# Interface mutations in a minibinder against an L,D-TPase domain protein

The target is an L,D-TPase catalytic domain-containing protein from Rhodobacterales.

Target sequence: MSAGDMILTPRGLRFAGRVWPCSVGRGGVSTDKREGDGATPAGEHRITGMLYRPDRIARPADWAVPIGPGDLWSDDPGDEDYNLMVRAPYAGSHERLRRADRLYDLVLLTDWNWPRAERGRGSAIFLHRWRRPGFPTEGCIAFRPDHLLKIAVRITPETRLIVPETLARTLPGRLR

Starting binder sequence: MREKIEEIMEEFGITDEEKLLEEFERFLEKKNGGINMDKMPESALIFNLQEFKHYLRKEKKKQ

Co-folded model of the target and the binder:
């Protein structure tokens, strides 16, 4: 592990010289994640994108991509576009990236099961703002909105997201 | 990244990599407000190449 990595700990995400409080999936950390299990996948991950709501926040970085009205993310294990961003209309199971709530005002994408997804191994594992402080997600890692922005602007091409396997025993989705 | 470029070239029968990359840059310029690819992580380039592949599929269907 390097000093420039994001490292999940029981107390939060260690990154850029501090520990950022966060929450994880309601299923805790899993070494055998499956679609729908609510778990945050253990392993070494890469950040694959930065998406934002241009109607709600200023562009966080010059490589951030604006979320449009028809932008969706497929979570349909039976579809060839499983775990890929897709465009409405889309017949498969999916979530909308342009949400009514503020969860996806800023989103960091990961490479969990991406871009060549194994069917049923999970989809849409992101870093986003928390629904409420400390509340578990369905597998994503969630932060206070101002913390997420500070994290996002500090990402470098070498930054990894490390979710240690040892957390599988201890984290039922309560990293502060 | 090289693997994803080769995948796109194979799917669409493209032999001119330089021209493909020029088209990709134009795609990003339109979508990202003229943002240079040099600032993003390699993994983010792969994401945007995947989006470009979907764009090319849609353009082929319209023809």
């Amino acid at each position: 592990m390097s000093a420039g990595d994001m490292i999940l700990t029981p107390r939060g995400l260690r990154f850029a010289g501090r520990v950022w409080p966060c929450s994880v999936g309601r299923g805790g950390v899993s070494t055998d994640k499956r679609e729908g299990d609510g778990a945050t996948p253990a392993g070494e991950h890469r950040i694959t994108g930065m998406l934002y709501r241009p109607d709600r926040i200023a562009r966080p970085a010059d490589w951030a991509v604006p979320i449009g009205p028809g932008d969706l993310w497929s979570d349909d294990p039976g579809d060839e576009d499983y775990n890929l961003m897709v465009r409405a209309p889309y017949a498969g199971s999916h979530e909308r990236l342009r949400r009514a709530d503020r969860l996806y005002d800023l989103v960091l994408l990961t490479d969990w099961n991406w871009p060549r997804a194994e069917r049923g191994r999970g989809s849409a594992i992101f870093l986003h703002r928390w629904r409420r402080p400390g509340f578990p997600t369905e597998g994503c890692i969630a932060f206070r909105p101002d913390h997420l922005l500070k994290i996002a602007v500090r990402i470098t091409p070498e930054t990894r997201l490390i979710v240690p396997e040892t957390l599988a025993r201890t984290l039922p989705g309560r990293l502060r | 990244m090289r693997e994803k470029i080769e995948e796109i070239m194979e799917e669409f029968g493209i032999t001119d990599e330089e021209k493909l990359l020029e088209e990709f840059e134009r795609f990003l310029e339109k979508k990202n407000g003229g943002i240079n690819m040099d600032k993003m992580p390699e993994s983010a380039l792969i994401f945007n190449l995947q989006e470009f592949k979907h764009y090319l599929r849609k353009e082929k269907k319209k023809q």

All structures and mutational effects described here come from computation, and none was measured experimentally.

## Round 1: A44F

A44F, in helix 3 of the binder, is expected to hurt. Ala44 rests against target Trp63, and with phenylalanine in its place the binder cannot be positioned reliably. A methyl group probably fits this space better than an aromatic ring. The starting design remains the current lead.

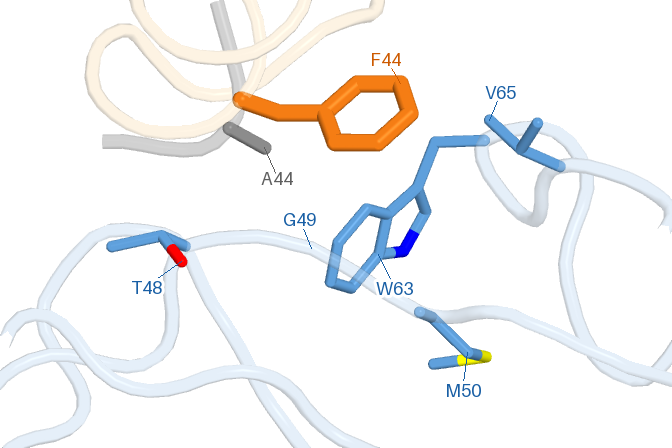
A44F beside target Thr48, Trp63 and Val65, with the old side chain gray, the new one orange and target residues blue. Each close-up shows one of several predicted models, with close polar atoms joined by dashes; the description keeps to bonds found in a majority of the models.

## Round 2: P41V

The predicted effect of P41V is negative. Binder Pro41, in the loop before helix 3, touches target Trp63 and Pro157, while the valine variant has no dependable binding mode. Valine is also nonpolar, so proline's ring shape or backbone restraint may be what matters.

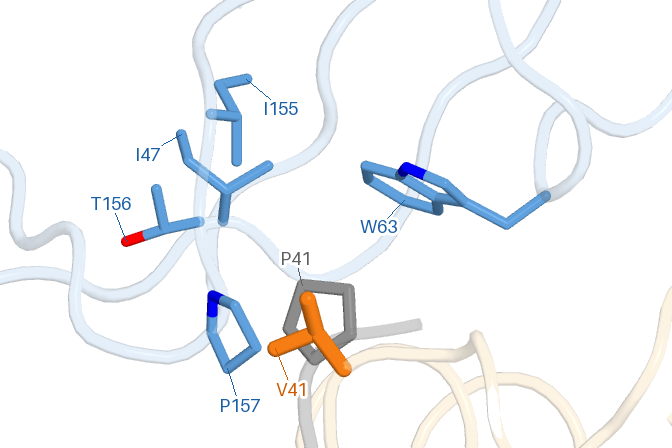
P41V, overlaid on the earlier pose, near target Trp63, Thr156 and Pro157.

## Round 3: N32E

The loop mutation N32E is predicted to be tolerated, with no gain, and is not kept. Binder Asn32 forms a backbone hydrogen bond with target Arg59. Glu32 instead lies against target Pro66, and binder Ile35 picks up target Val65. The new packing may offset the lost bond.

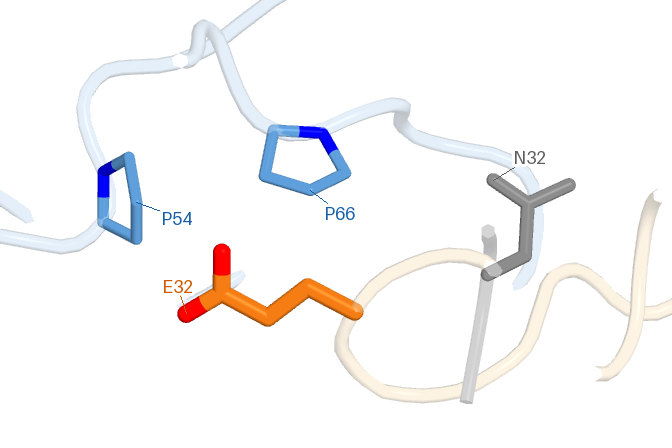
N32E near target Pro54 and Pro66, with the old binder overlaid on the new pose.

## Round 4: F47I

F47I is predicted to be severely damaging. From helix 3, binder Phe47 reaches a hydrophobic patch formed by target Leu51, Met85, Leu109 and Trp114. Isoleucine yields no trustworthy complex, suggesting that a smaller, branched side chain cannot span the patch as the ring does.

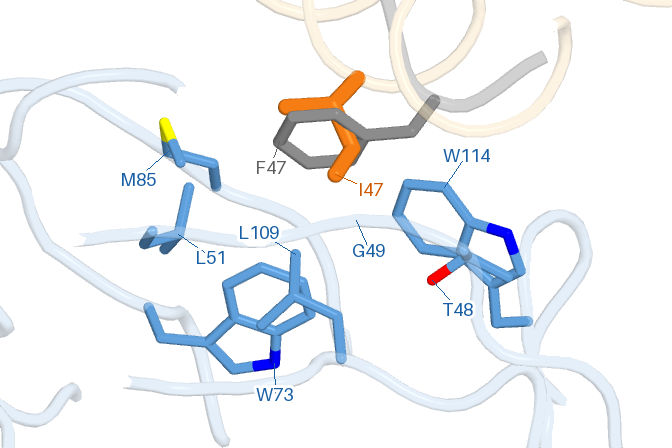
F47I among target Leu51, Trp73, Met85, Leu109 and Trp114.

## Round 5: N32A

N32A is expected to help, and this variant becomes the current lead. Binder residue 32 trades its backbone hydrogen bond with target Arg59 for packing against target Val65, while binder Phe47 loses touch with target Leu51. A small nonpolar group plausibly suits the valine surface better than asparagine or glutamate does.

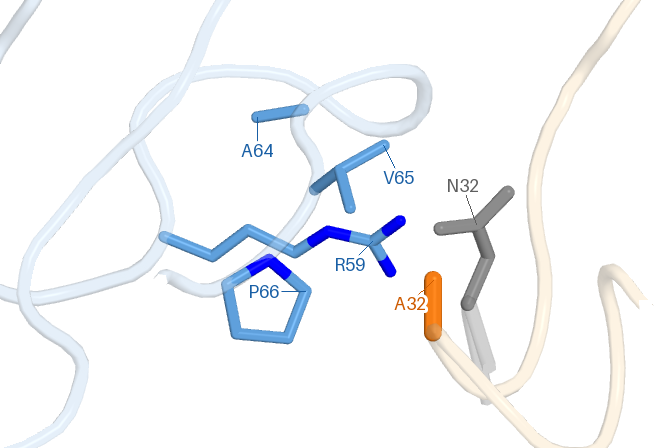
N32A beside target Arg59, Val65 and Pro66.

## Round 6: M40D and P41S

Together, M40D and P41S have a strongly negative predicted effect. Both original loop residues cover target Trp63, and the proline also meets target Pro157. The double mutant has no reliable placement. Polar side chains probably cover the indole ring poorly, although the two mutations cannot be judged separately.

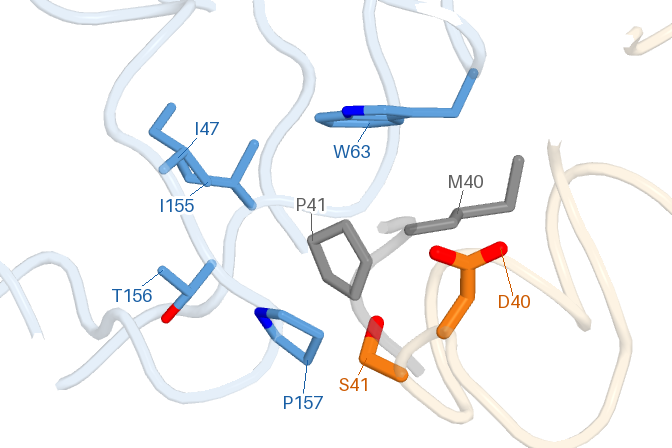
M40D and P41S near target Ile47, Trp63 and Pro157.

## Round 7: K31A

K31A, in helix 2, is expected to hurt. Binder Lys31 lies against target Val65, whereas alanine only grazes target Pro66. The long hydrocarbon stem of lysine seems to supply packing that a methyl group is too short to provide.

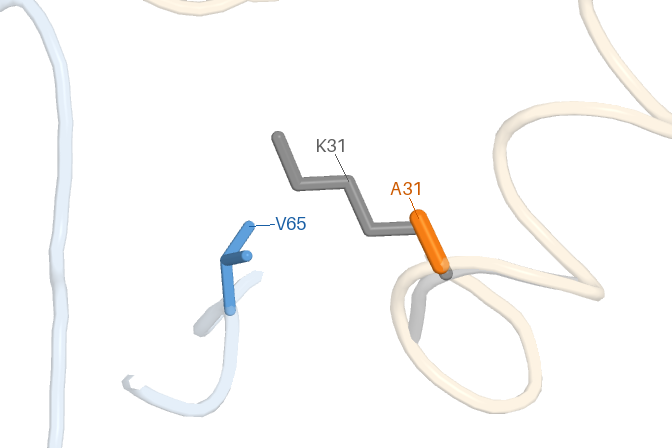
K31A next to target Val65.

## Round 8: A44W

A44W is predicted to be highly damaging. In the current lead, binder Ala44 sits against target Thr48 and Trp63, and tryptophan leaves the docking uncertain. As with phenylalanine, the likely cause is too much bulk where helix 3 closely approaches the target.

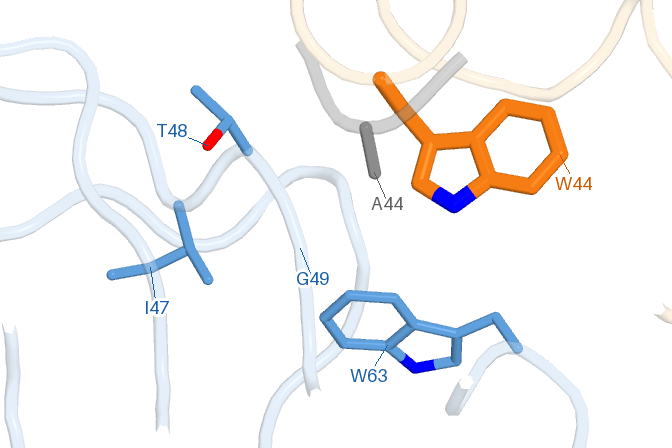
A44W beside target Thr48, Gly49 and Trp63.

## Round 9: E51Q

The predicted effect of E51Q is positive, and it joins N32A in the current lead. Glutamate and glutamine at this helix 3 position both contact target Met85, so the contacts alone do not explain the gain. A neutral amide may be easier than a carboxylate to shield from water beside methionine.

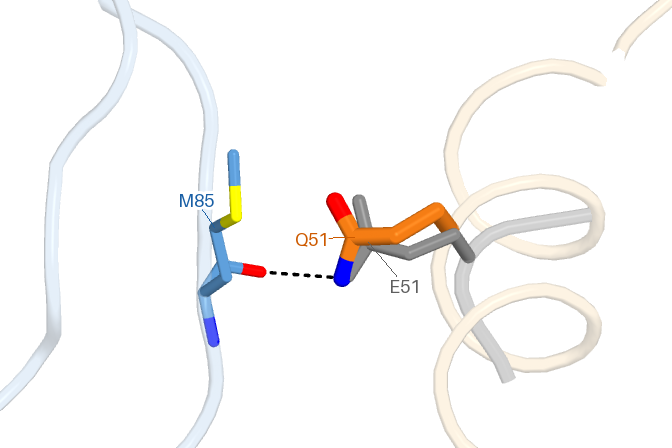
E51Q next to target Met85.

## Round 10: I46V

I46V is expected to make little difference and is not carried forward. Either side chain at this helix 3 position leans on target Trp114, so the extra carbon of isoleucine appears dispensable.

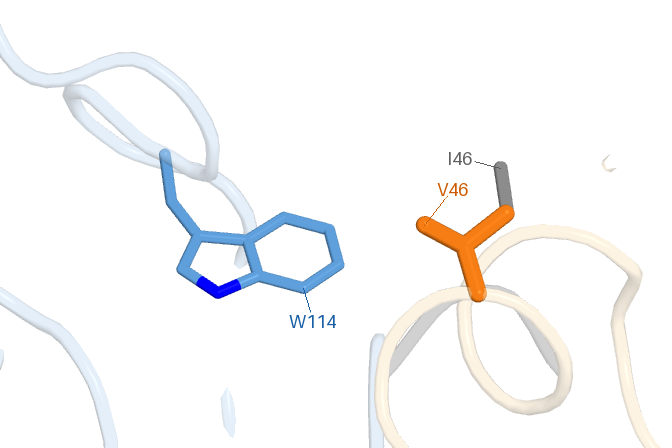
I46V next to target Trp114.

## Round 11: K39L and M40S

Combining K39L with M40S is expected to hurt badly. In the binder's loop, Lys39 forms a salt bridge with target Asp62, and Met40 covers target Trp63. Neither replacement keeps a stable contact, and the binder docks differently. Loss of the charge pair, the nonpolar cover or both could be responsible.

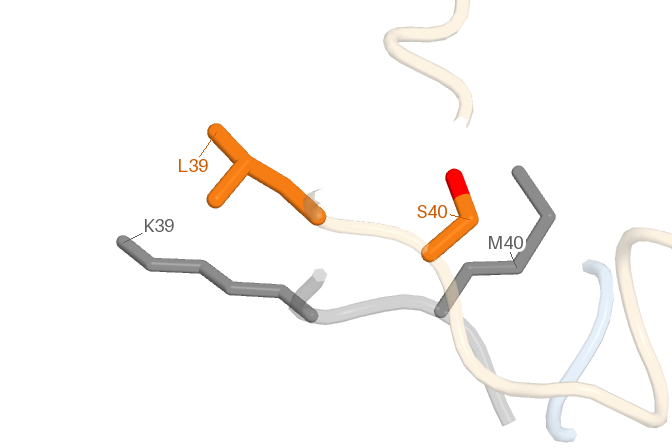
K39L and M40S, with the old binder overlaid on the new pose and no target residue near enough to show.

## Round 12: G33P and S43E

The pair G33P and S43E is predicted to be advantageous, and both enter the current lead. In helix 3, binder Ser43 hydrogen-bonds to the backbone of target Ile47 and touches target Thr48. Glu43 gives up that bond, keeps the threonine contact, and adds packing and a salt bridge with target Arg46.

In the loop, binder Gly33 has no lasting contact, whereas Pro33 makes a backbone hydrogen bond with target Arg59, replacing one from binder Gly34. Binder Lys39 also gains target Trp63, and binder Phe47 loses target Thr48. The benefit may come from the new charge pair, a stiffer loop or both, since neither mutation is tested alone.

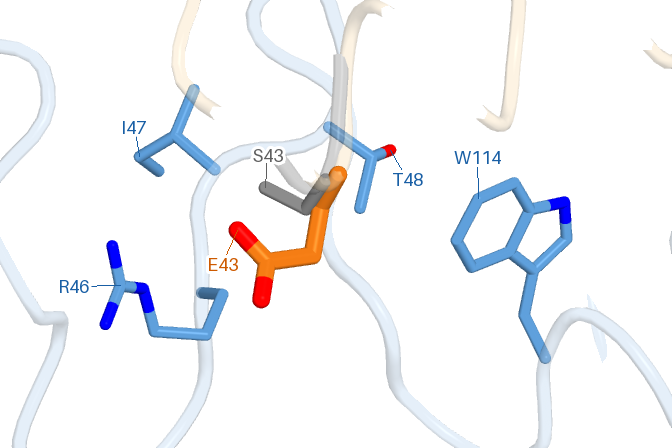
S43E near target Arg46, Ile47 and Thr48.

## Round 13: K31M

K31M is predicted to be neutral, so lysine stays. Methionine preserves the contact with target Val65. Taken with K31A, this suggests that binder position 31 depends on nonpolar reach more than on positive charge.

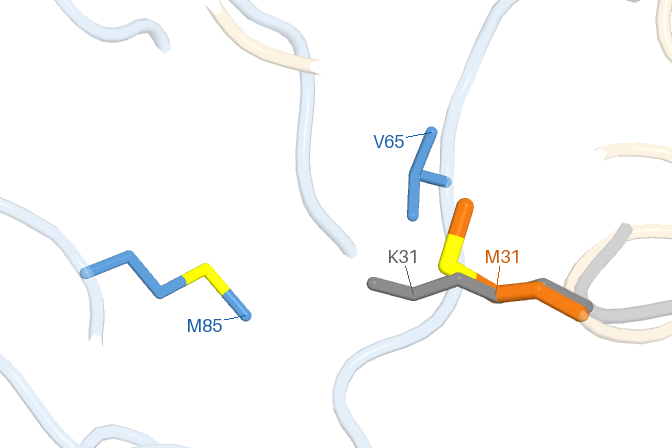
K31M near target Val65 and Met85.

## Round 14: K58D

Little change is expected from K58D, and the current lead is retained. Binder Lys58, in helix 3, sits near the similarly charged target Arg87. Aspartate removes that pairing but forms no persistent contact of its own. Any repulsion here is probably weak, perhaps because water screens it.

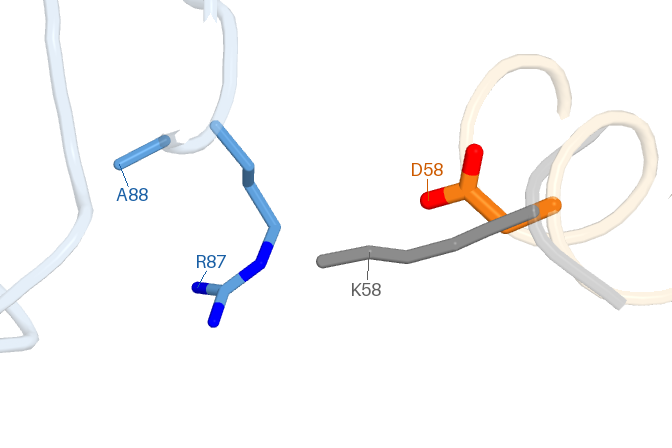
K58D near target Arg87 and Ala88.

## Round 15: I35E and Q51R

I35E with Q51R is predicted to be very damaging. Binder loop residue 35 still meets target Trp63, but now brings a charge to the ring. In the current lead, binder Gln51 touches target Met85 and hydrogen-bonds to its backbone. Arg51 contacts target Val65 and Met85 without that bond.

Binder Asn36 also loses its hydrogen bonds and packing with target Asp62, while binder Ile46 gains target Pro115. Either new charge could be costly on these largely nonpolar surfaces, and their contributions are unresolved.

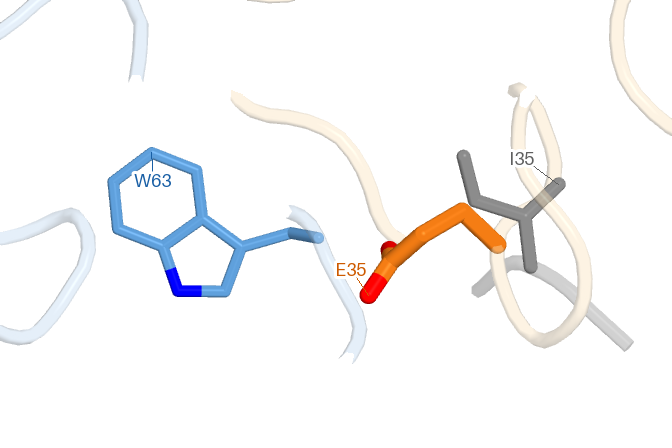
I35E beside target Trp63, with the old binder overlaid on the new pose.

## Round 16: A44H

For A44H, the predicted effect is strongly negative. Histidine keeps alanine's contacts with target Thr48 and Trp63 and adds a hydrogen bond to the backbone of target Ile47. Binder Lys31 and Ile46 gain packing with target Pro66 and Pro115, respectively, and binder Gln50 gains a hydrogen bond to target Asp81.

However, binder Asn36 again loses its hold on target Asp62. The larger ring may shift the binder enough to detach this part of the loop, a cost that the added contacts apparently do not repay.

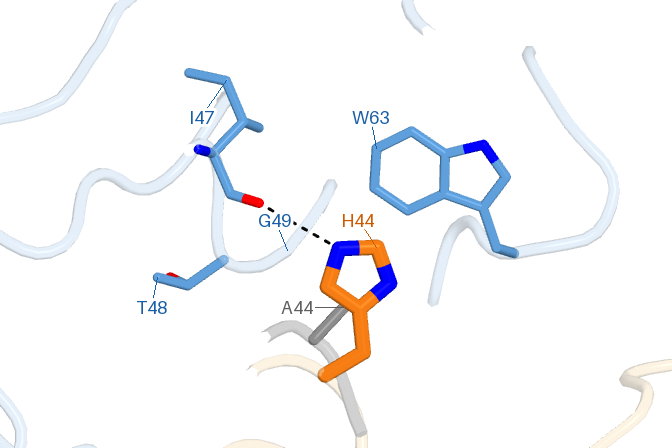
A44H beside target Ile47, Thr48 and Trp63.

## Round 17: N36D and P41D

N36D and P41D together are expected to hurt greatly. Binder Asn36 packs against target Asp62 and hydrogen-bonds with it, including backbone to backbone, whereas Asp36 has no consistent contact. Binder residue 41 leaves target Trp63 and Pro157 and ends up against the like-charged Asp62 in an altered binding mode. Two new carboxylates near an acidic residue are probably unfavorable, though losing the proline could itself contribute.

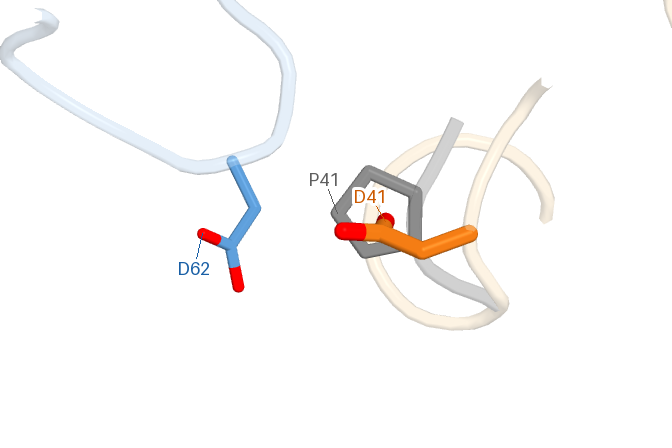
P41D beside target Asp62, with the old binder overlaid on the new pose.

## Round 18: G34Q

G34Q is predicted to be tolerated without benefit and is not adopted. Both glycine and glutamine at this loop position only skim target Arg59 and Asp62. Binder Lys39 loses its salt bridge with target Asp62, which suggests that this charge pair is not essential.

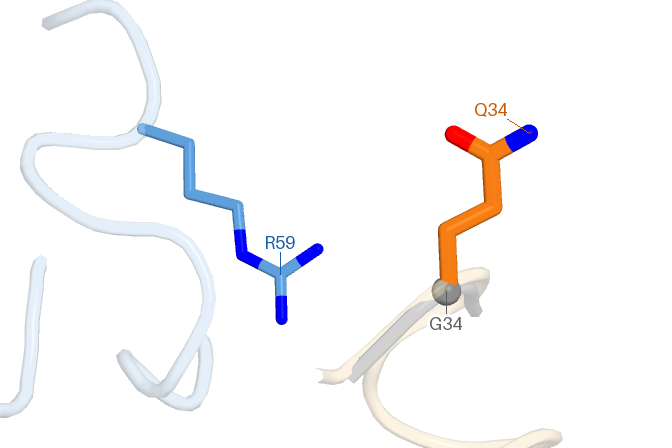
G34Q near target Arg59.

## Final design

The best design is the round 12 variant, carrying N32A, G33P, S43E and E51Q. It is predicted to be far better than the starting binder, and its interface is modelled with confidence.

Final binder sequence: MREKIEEIMEEFGITDEEKLLEEFERFLEKKAPGINMDKMPEEALIFNLQQFKHYLRKEKKKQ

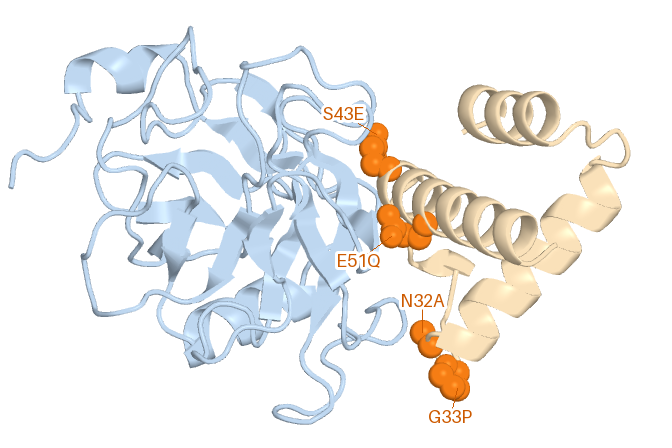
The final complex, with the target pale blue, the binder pale orange and side chains that differ from the start as orange spheres.

## What the target wants from a binder

The predictions favor nonpolar cover on two target surfaces. Target Trp63 is surrounded by binder Ile35, Lys39, Met40, Pro41 and Ala44, with single mutations supporting proline at 41 and a small side chain at 44. Target Trp73, Met85, Leu109 and Trp114 receive binder Phe47, whose aromatic ring is strongly preferred to isoleucine. At binder position 46, either isoleucine or valine serves.

Around this core, the favored binder has a long side chain at 31 to reach target Val65, alanine at 32, and neutral glutamine at 51 against target Met85. Binder Pro33 and Glu43 are favored as a pair, engaging target Arg59 and Arg46, respectively. The hydrogen bonds from binder Asn36 to target Asp62 appear worth preserving, as several of the poorest variants lose them, though none isolates their role. Binder positions 34 and 58 are indifferent to the mutations tried.

The predictions argue against bulky rings at binder position 44, even when they add contacts, and against giving up Phe47 or Pro41. On the less direct evidence of paired mutations, they also disfavor polar or acidic replacements in the loop that faces target Asp62 and Trp63.